# A minibinder against a sugar ABC transporter

The starting design is a 78-residue minibinder modelled against a sugar ABC transporter from Alphaproteobacteria, possibly a single domain of that protein.

Target sequence: MTEATAAGLAYIPADRKKEGLLLPHSIAFNLLLPTLARPARGLRDRAAEAATVADLAKRLTIKGDTARPVQALSGGNQQKVALAKWLPLAPRVLLLNDPTRGVDVETKREIYVMLRALAAQGKAVVLLSSDTPELVHLCDRVAVMFAGRTVATLERPGISEEAIVGAAMGVAAPGLAA

Starting design: MELSVRRDGNELEVTLRDGDDEYTAKGTLPDDASEDAALLLIARLAVRAIVEMRRRTNDDGYPYVGFLGSDFTVDIRR

This is the structural model for those sequences.
């Protein structure tokens, strides 16, 4: 049995408060947690850890002292920590479950820029979302799922809110009369 | 919620655990599958496990799976 992270997969859960973050713990600790949890634990290099935290905080515009608890951050900044903590492991696949839920519009845009940059680096970014504008703006492909199965796959230029919703409604009401 | 992977030869299993709930998705690699092919299958199985776990909790809020990155495309139809 191998951790998904050892296989190159990072999973970002929908409920960051219950699953994605240790809220009473510091920003710095949360950013380092996946790295510290790796099975091959030698002596900790505190200088390298501090450099990693500083780099991540700067790149993500996480303001303030990283010794502060994560729970003191805005929801948008909490989501940035929940994502960024995986980056030092250099995952090849990122699987995000509703990554912008409860996040303001400005921070959503920052997250989108980050996800596109990761994809441009050759990483696979997979997100589960019910936010159709998000899917239209962000994704190269969209799979519409029903009962655990893909019932439609949309590719550009065929990705639109109408196409996504239409595929979903066709499955939900297959006998729809005129 | 925790994802784990088991590989036994060409057989892959991805298990999602959420408290007492558990779902395992299984798949088989071709005999000479590359590392990339194995990672693709792991990602596909992980998506299936998450979708199934959400269906069991009667949560139908995420019928859509979006993909970015043309170099690594997850085909979840299989």
């Amino acid at each position: 049995m191998t951790e998904a992270t050892a296989a190159g997969l990072a999973y970002i859960p929908a409920d960051r408060k219950k699953e994605g973050l240790l809220l009473p713990h510091s920003i710095a600790f949360n950013l380092l947690l996946p790295t510290l949890a790796r099975p091959a634990r030698g002596l900790r290099d505190r200088a390298a850890e501090a450099a990693t935290v500083a780099d991540l905080a700067k790149r993500l515009t996480i303001k303030g002292d990283t010794a502060r608890p994560v729970q003191a951050l805005s929801g948008g900044n909490q989501q940035k920590v929940a994502l960024a903590k995986w980056l030092p492991l250099a995952p090849r696949v990122l699987l995000l479950n509703d990554p912008t839920r409860g996040v303001d519009v400005e921070t959503k845009r920052e997250i989108y820029v980050m996800l596109r940059a990761l994809a441009a680096q050759g990483k696979a970014v997979v997100l589960l979302s019910s936010d159709t504008p998000e899917l239209v703006h962000l994704c190269d492909r969209v799979a519409v799922m029903f009962a655990g199965r893909t019932v439609a796959t949309l590719e550009r230029p065929g990705i639109s809110e109408e196409a996504i919703v239409g595929a979903a409604m066709g499955v939900a009401a297959p006998g729809l009369a005129a | 919620m925790e994802l784990s992977v088991r590989r036994d030869g060409n057989e892959l299993e991805v298990t999602l655990r959420d408290g007492d709930d558990e779902y395992t998705a299984k798949g088989t690699l071709p005999d000479d599958a590359s590392e990339d092919a194995a990672l693709l299958l792991i990602a596909r199985l992980a998506v299936r496990a998450i979708v199934e776990m959400r269906r069991r909790t009667n949560d139908d809020g995420y019928p859509y799976v979006g993909f970015l990155g043309s170099d690594f495309t997850v085909d979840i139809r299989r």

Every structure and outcome here comes from a computer prediction, and none from an experiment.

Binder residues 64 to 67 form a strand that lies within the target's sheet, making backbone hydrogen bonds to target L127 and S129 on one side and D140, R141 and A143 on the other. Just beyond it, binder L68 sits in a mostly hydrophobic pocket. The binder's helix covers target V93, L95 and M145, while its N-terminal strand runs past target A4 and Y11. All mutations are in the binder, and each trial is compared with the current lead, initially the starting design.

## The central strand and its surroundings

Trial 1 combines I50Q, F67M and I76L. In the helix, I50 rests on target Y11 and L95. F67, in the central strand, lies against target V126 and R141, and I76, in the C-terminal loop, against target A143 and M145.

The design ranks about the same, so the lead stays. Q50 hydrogen-bonds to target Y11 and N97, M67 retains the strand's backbone bonds and adds target V142, and L76 loses M145. Gains and losses may offset one another, and the strand pairing appears not to need an aromatic ring at 67.

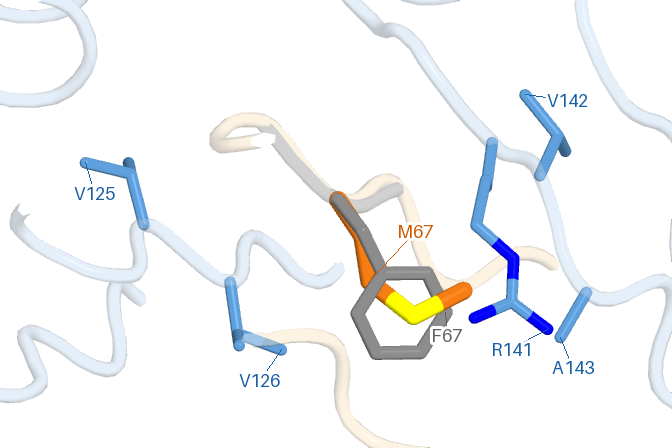
F67M beside target V126, R141 and V142, with the old side chain in gray, the new one in orange and target residues in blue. In every panel, a dashed line is a polar contact in that particular model; the text follows the consensus of the predictions, so the two can differ.

Trial 2 makes the single mutation Y62T, in the loop entering the central strand. The tyrosine lies across target D98, L128, S129 and S130.

Predicted binding is essentially unchanged, and the mutation is not kept. T62 only grazes target M145, while binder R54 picks up a hydrogen bond to target N97. The ring's contacts seem to be worth little, or else the new bond makes up for them.

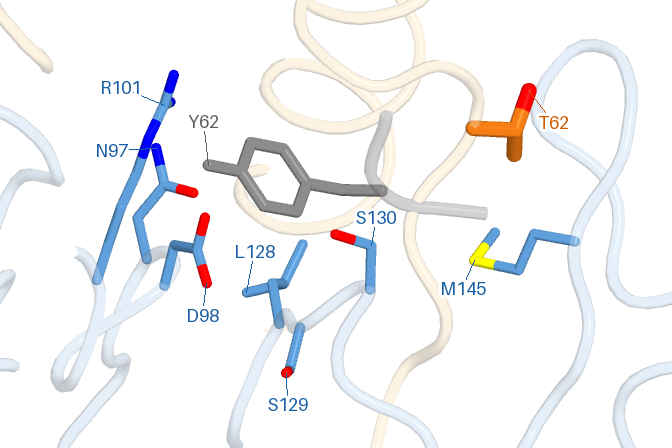
Y62T with target D98, L128, S129, S130 and M145.

Trial 3 brings together I50Y, Y62K and Y64T. I50 and Y62 start with the contacts described above. Y64 pairs its backbone with target S129 and sets its side chain among target S130, L135, V144, I164 and A168.

This combination ranks far worse and is dropped. The prediction no longer places the binder reliably, so there are no new contacts to interpret. Crowding at 50, a new charge at 62 and lost packing at 64 are all possible causes.

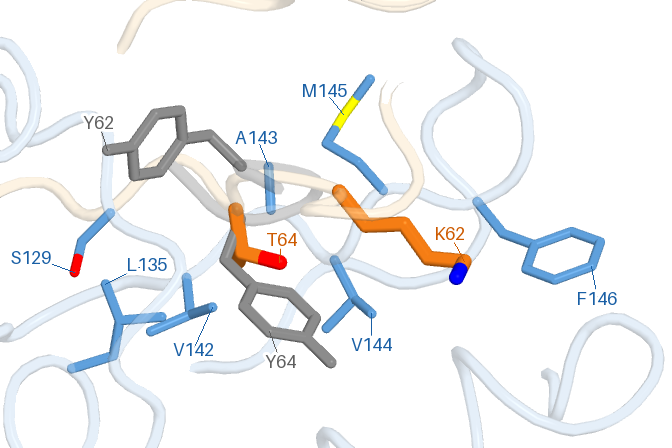
Y64T and Y62K, shown with target S129, L135, V144 and M145.

## The loop after the central strand

Trial 4 tests F72L, at a loop position where phenylalanine covers target V93 and A124.

The calculation has no real preference, and F72 stays. Leucine holds on to A124 but loses V93, which suggests that a smaller hydrophobic side chain is adequate here.

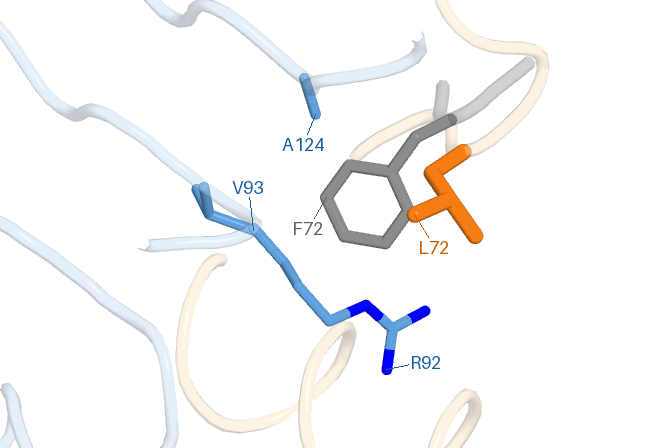
F72L next to target R92, V93 and A124.

Trial 5 introduces R54K, L68E and V74I. R54 only brushes target N97, and V74 has no consistent partner. L68 fills the pocket formed by target L115, R116, V125, L138 and C139.

The modelled interaction gets weaker, and the set is discarded. K54 remains at the margin, and I74 reaches target V126. E68 keeps its backbone bond to target V125 but loses most of the pocket and brings a negative charge close to target D140. A carboxylate is a plausible liability in such surroundings, though this trial does not isolate it.

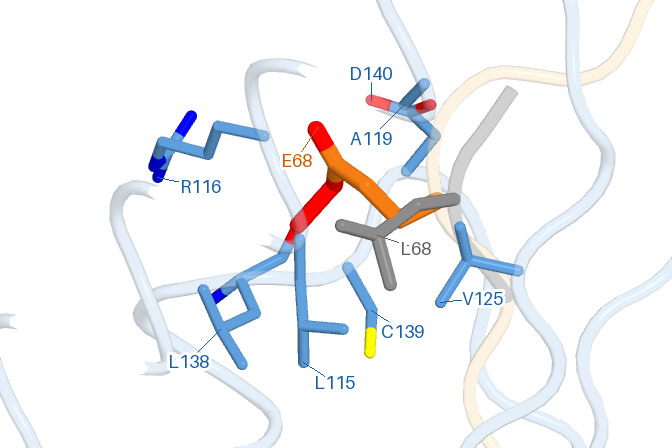
L68E among target L115, R116, V125, L138 and D140.

Trial 6 reverses a charge near the C terminus with R77D. The arginine leans on target T150.

The ranking hardly moves, leaving the lead as it is. D77 hydrogen-bonds to both the side chain and the backbone of target T150 and touches target R149. Bonds at the edge of an interface compete with water, which may be why these bring no predicted gain.

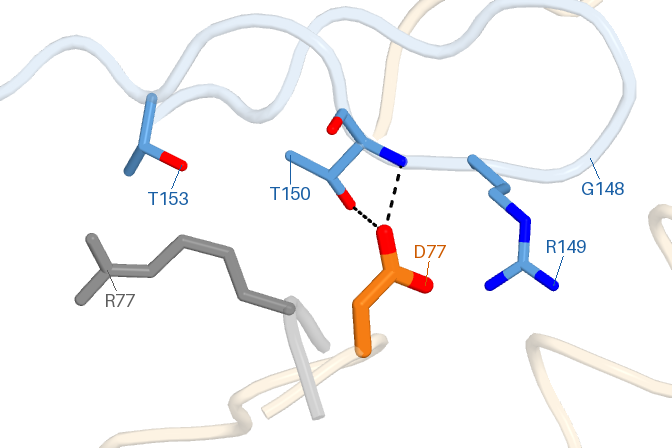
R77D near target R149 and T150.

## The helix and the entry to the central strand

Trial 7 joins A38R to Y62T and R77D. A38, in the helix, has no regular contact with the target, while Y62 still lies over target D98 and L128 to S130, and R77 against target T150.

Together they are predicted to strengthen binding, and all three pass into the new lead. R38 forms a salt bridge with target E3. The N-terminal strand also changes partners: it gives up contacts with target M1 and T2, binder V5 and R7 now touch E3, and R7 forms a salt bridge with it. T62 and D77 make only light contact.

Since Y62T and R77D each made little difference alone, the positive charge around target E3 is an attractive explanation. A38R is not tested by itself, however, so the gain belongs to the combination.

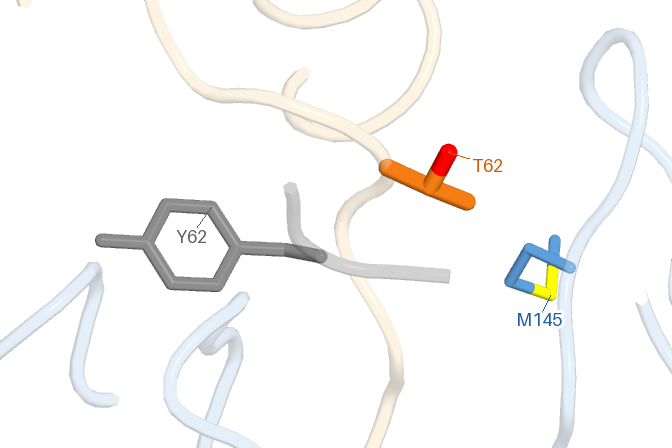
Y62T near target M145, with the old binder superimposed on the new pose.

Trial 8 applies R7Q, T62E and Y64P. In the current lead, R7 pairs with target E3, T62 skims target S129, S130 and M145, and Y64 bonds to the S129 backbone while contacting target L135, V144, M145 and I164.

The result ranks level with the lead and is not adopted. Q7 lets go of the target. P64, which has no amide hydrogen, loses the backbone bond and retains only L135. E62 reaches target M145 and F146 and hydrogen-bonds to the backbone of target A147 and G148, perhaps compensating for those losses.

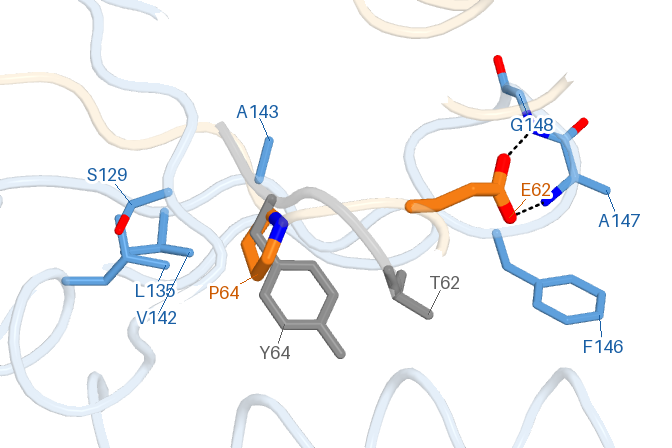
Y64P and T62E with target S129, L135, F146, A147 and G148.

## The pocket around binder position 68

Trial 9 is L68W alone, replacing the leucine that nestles among target L115, R116, V125, L138 and C139.

Tryptophan is computed to be unfavorable, and leucine stays. W68 keeps most of the pocket and adds target A119 and D140, but loses R116. Farther away, binder V47 moves from target L95 to L128, and binder R54 loses a hydrogen bond to the L128 backbone and approaches the like-charged target R101. The bulky indole may fit only by disturbing the rest of the interface.

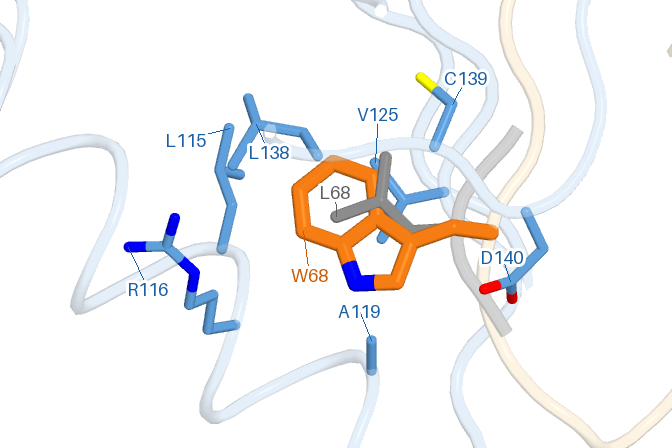
L68W in the pocket lined by target L115, A119, V125, L138 and D140.

Trial 10 tries L68Y, starting from the same leucine and the same pocket contacts.

This time the modelled interaction is about as strong as before, and the lead is unchanged. Y68 touches target R116, A119, L138 and C139 and preserves the backbone bond to V125, although it no longer packs against L115 or V125. The pocket seems able to accommodate a single ring more easily than tryptophan's two.

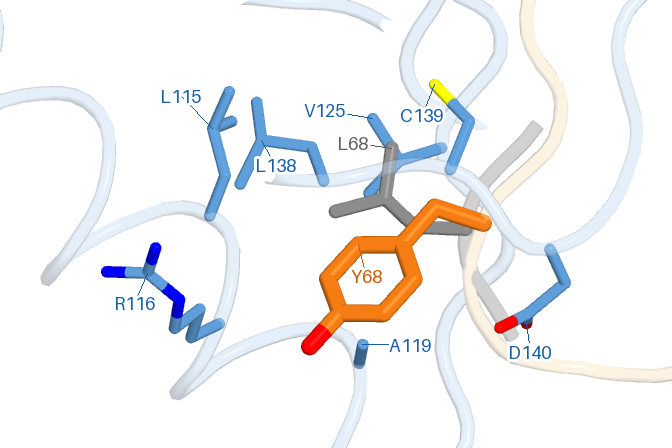
L68Y with target R116, A119, L138 and C139.

## The N-terminal and central strands

Trial 11 groups M1A, L3G and V65L. The backbone of binder M1 hydrogen-bonds to target Y11 and E19, and L3 rests on that same tyrosine. V65 sits against target L128 and M145, with a backbone bond to target A143.

The calculation disfavors the group, which is set aside. L65 keeps the valine's contacts and adds packing on A143. A1 only just reaches the target's own M1, G3 makes no lasting contact, and binder R7 loses target E3. A loosened N-terminal strand is a reasonable guess at the cause, but the three mutations cannot be separated here.

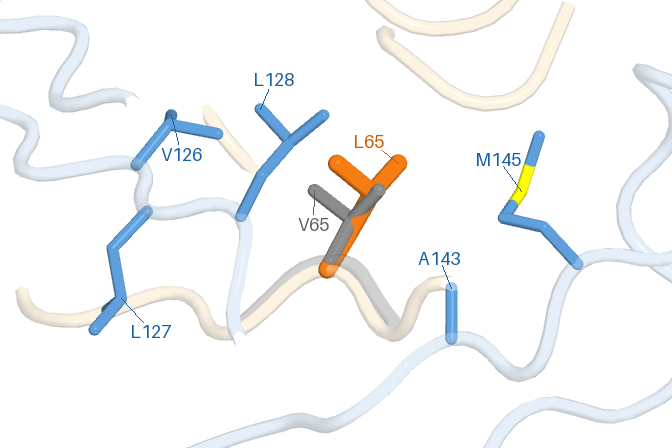
V65L beside target L128, A143 and M145.

Trial 12 changes only the leucine lying on target Y11, with L3T.

The mutation is predicted to weaken binding and is not carried forward. T3 makes faint contact with target T2, A4 and Y11. Binder M1 now packs against target Y11 and P13, but the salt bridge from binder R7 to target E3 disappears. As with glycine, a smaller side chain leaves the tyrosine poorly covered, suggesting that leucine helps hold this strand in place.

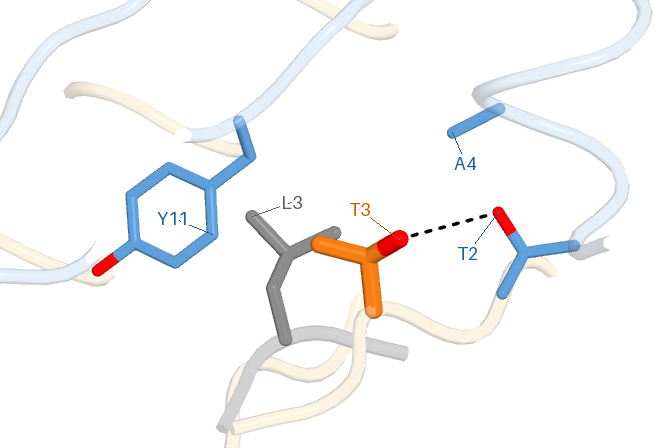
L3T near target T2, A4 and Y11.

## The ends of the central strand and the helix face

Trial 13 combines R7Q, T62V and Y64K. Beforehand, R7 is paired with target E3, T62 lightly touches target S129, S130 and M145, and Y64 sits among target L135, V144, M145 and I164.

No clear change in binding is predicted, so the lead stands. Q7 again detaches, while V62 finds target A168 and V171. K64 keeps the backbone bond to target S129 and contacts L135 and I164, presumably through the hydrocarbon part of its side chain. Together with trial 8, this suggests that neither R7 nor Y64 is indispensable, at least when position 62 gains contacts.

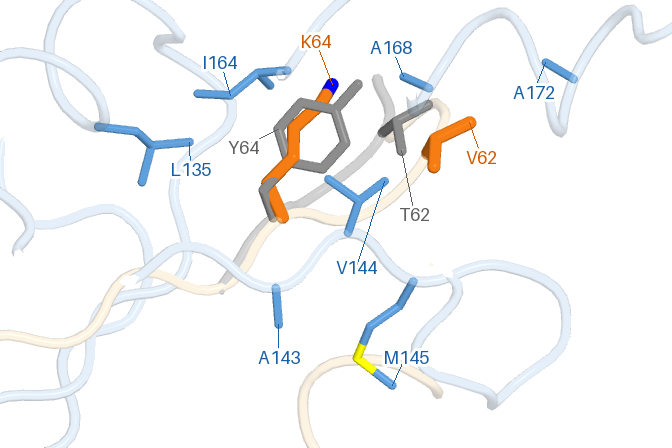
Y64K and T62V with target L135, I164 and A168.

Trial 14 makes G69S, just after the pocket leucine. The glycine's contact is a backbone hydrogen bond to target D140.

The modelled interaction gets stronger, and this design becomes the current lead. S69 keeps that bond and also packs against D140. Binder L68 gains target A119, and binder Y64 gains target T132 and A168, even as R7 loses target E3. Serine is less flexible than glycine and may steady the loop, seating its neighbors more closely.

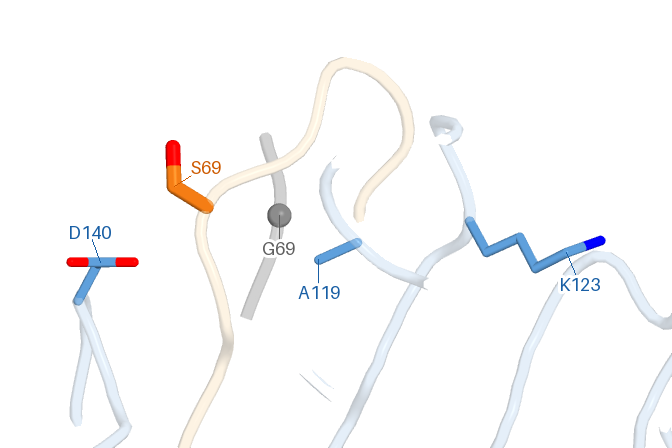
G69S next to target A119, K123 and D140.

Trial 15 alters the helix with D36V, R48H and V51I. D36 forms a salt bridge with target R92, R48 grazes target M145 and G148, and V51 rests on M145.

The design ranks far worse and is rejected. V36 cannot form the salt bridge and scarcely reaches R92, whereas H48 and I51 keep much the same partners as before. Binder S70 also loses its hydrogen bonds to the backbone of target A119 and G122. The missing charge pair is the most visible local change, although the other mutations may contribute.

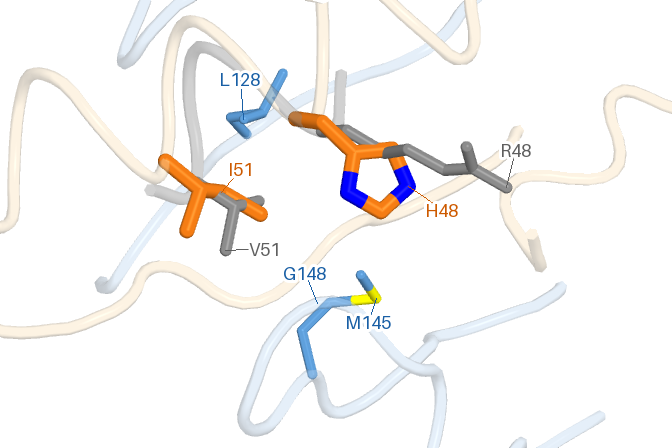
V51I and R48H near target L128, M145 and G148.

## What the predictions favor at this interface

The best design overall comes from trial 14 and carries A38R, Y62T, G69S and R77D. It ranks far better than the start, and its interface is predicted with confidence.

Final design: MELSVRRDGNELEVTLRDGDDEYTAKGTLPDDASEDARLLLIARLAVRAIVEMRRRTNDDGTPYVGFLSSDFTVDIDR

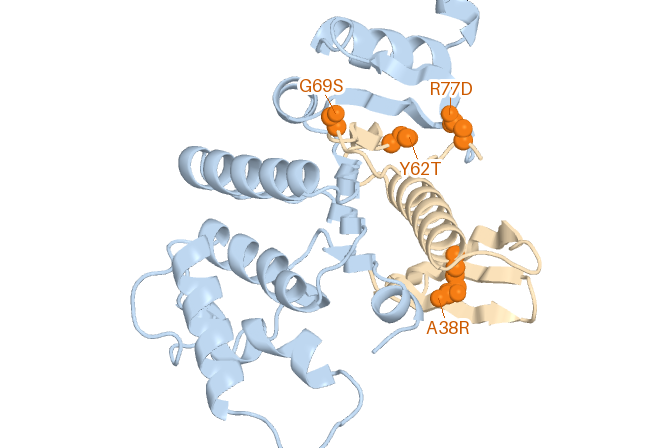
The whole final complex, with the target in pale blue, the binder in pale orange and side chains that differ from the start as orange spheres.

The favored designs are built around binder residues 64 to 68, whose backbone pairs with the target's sheet. The predictions favor leucine at 68 for the pocket around target L115, V125 and L138, with tyrosine about as good, and serine over glycine at 69, beside target D140. At the other end of the interface, they favor leucine at 3 to cover target Y11.

Along the helix, the best design sets hydrophobic L39, V47, I50 and V51 against target V93, L95 and M145, and keeps the acidic D36 opposite target R92. Arginine at 38 belongs to a favored combination, but its salt bridge to target E3 is not among the final contacts, so its role is uncertain. Binder positions 62, 72 and 77 tolerate substitution, as do 64 and 67 in some combinations.

The clearest things to avoid are tryptophan at 68 and threonine at 3. With less certainty, because they appear only alongside other mutations, the predictions also argue against glutamate at 68, glycine at 3, removing the charge at 36, and combining I50Y, Y62K and Y64T.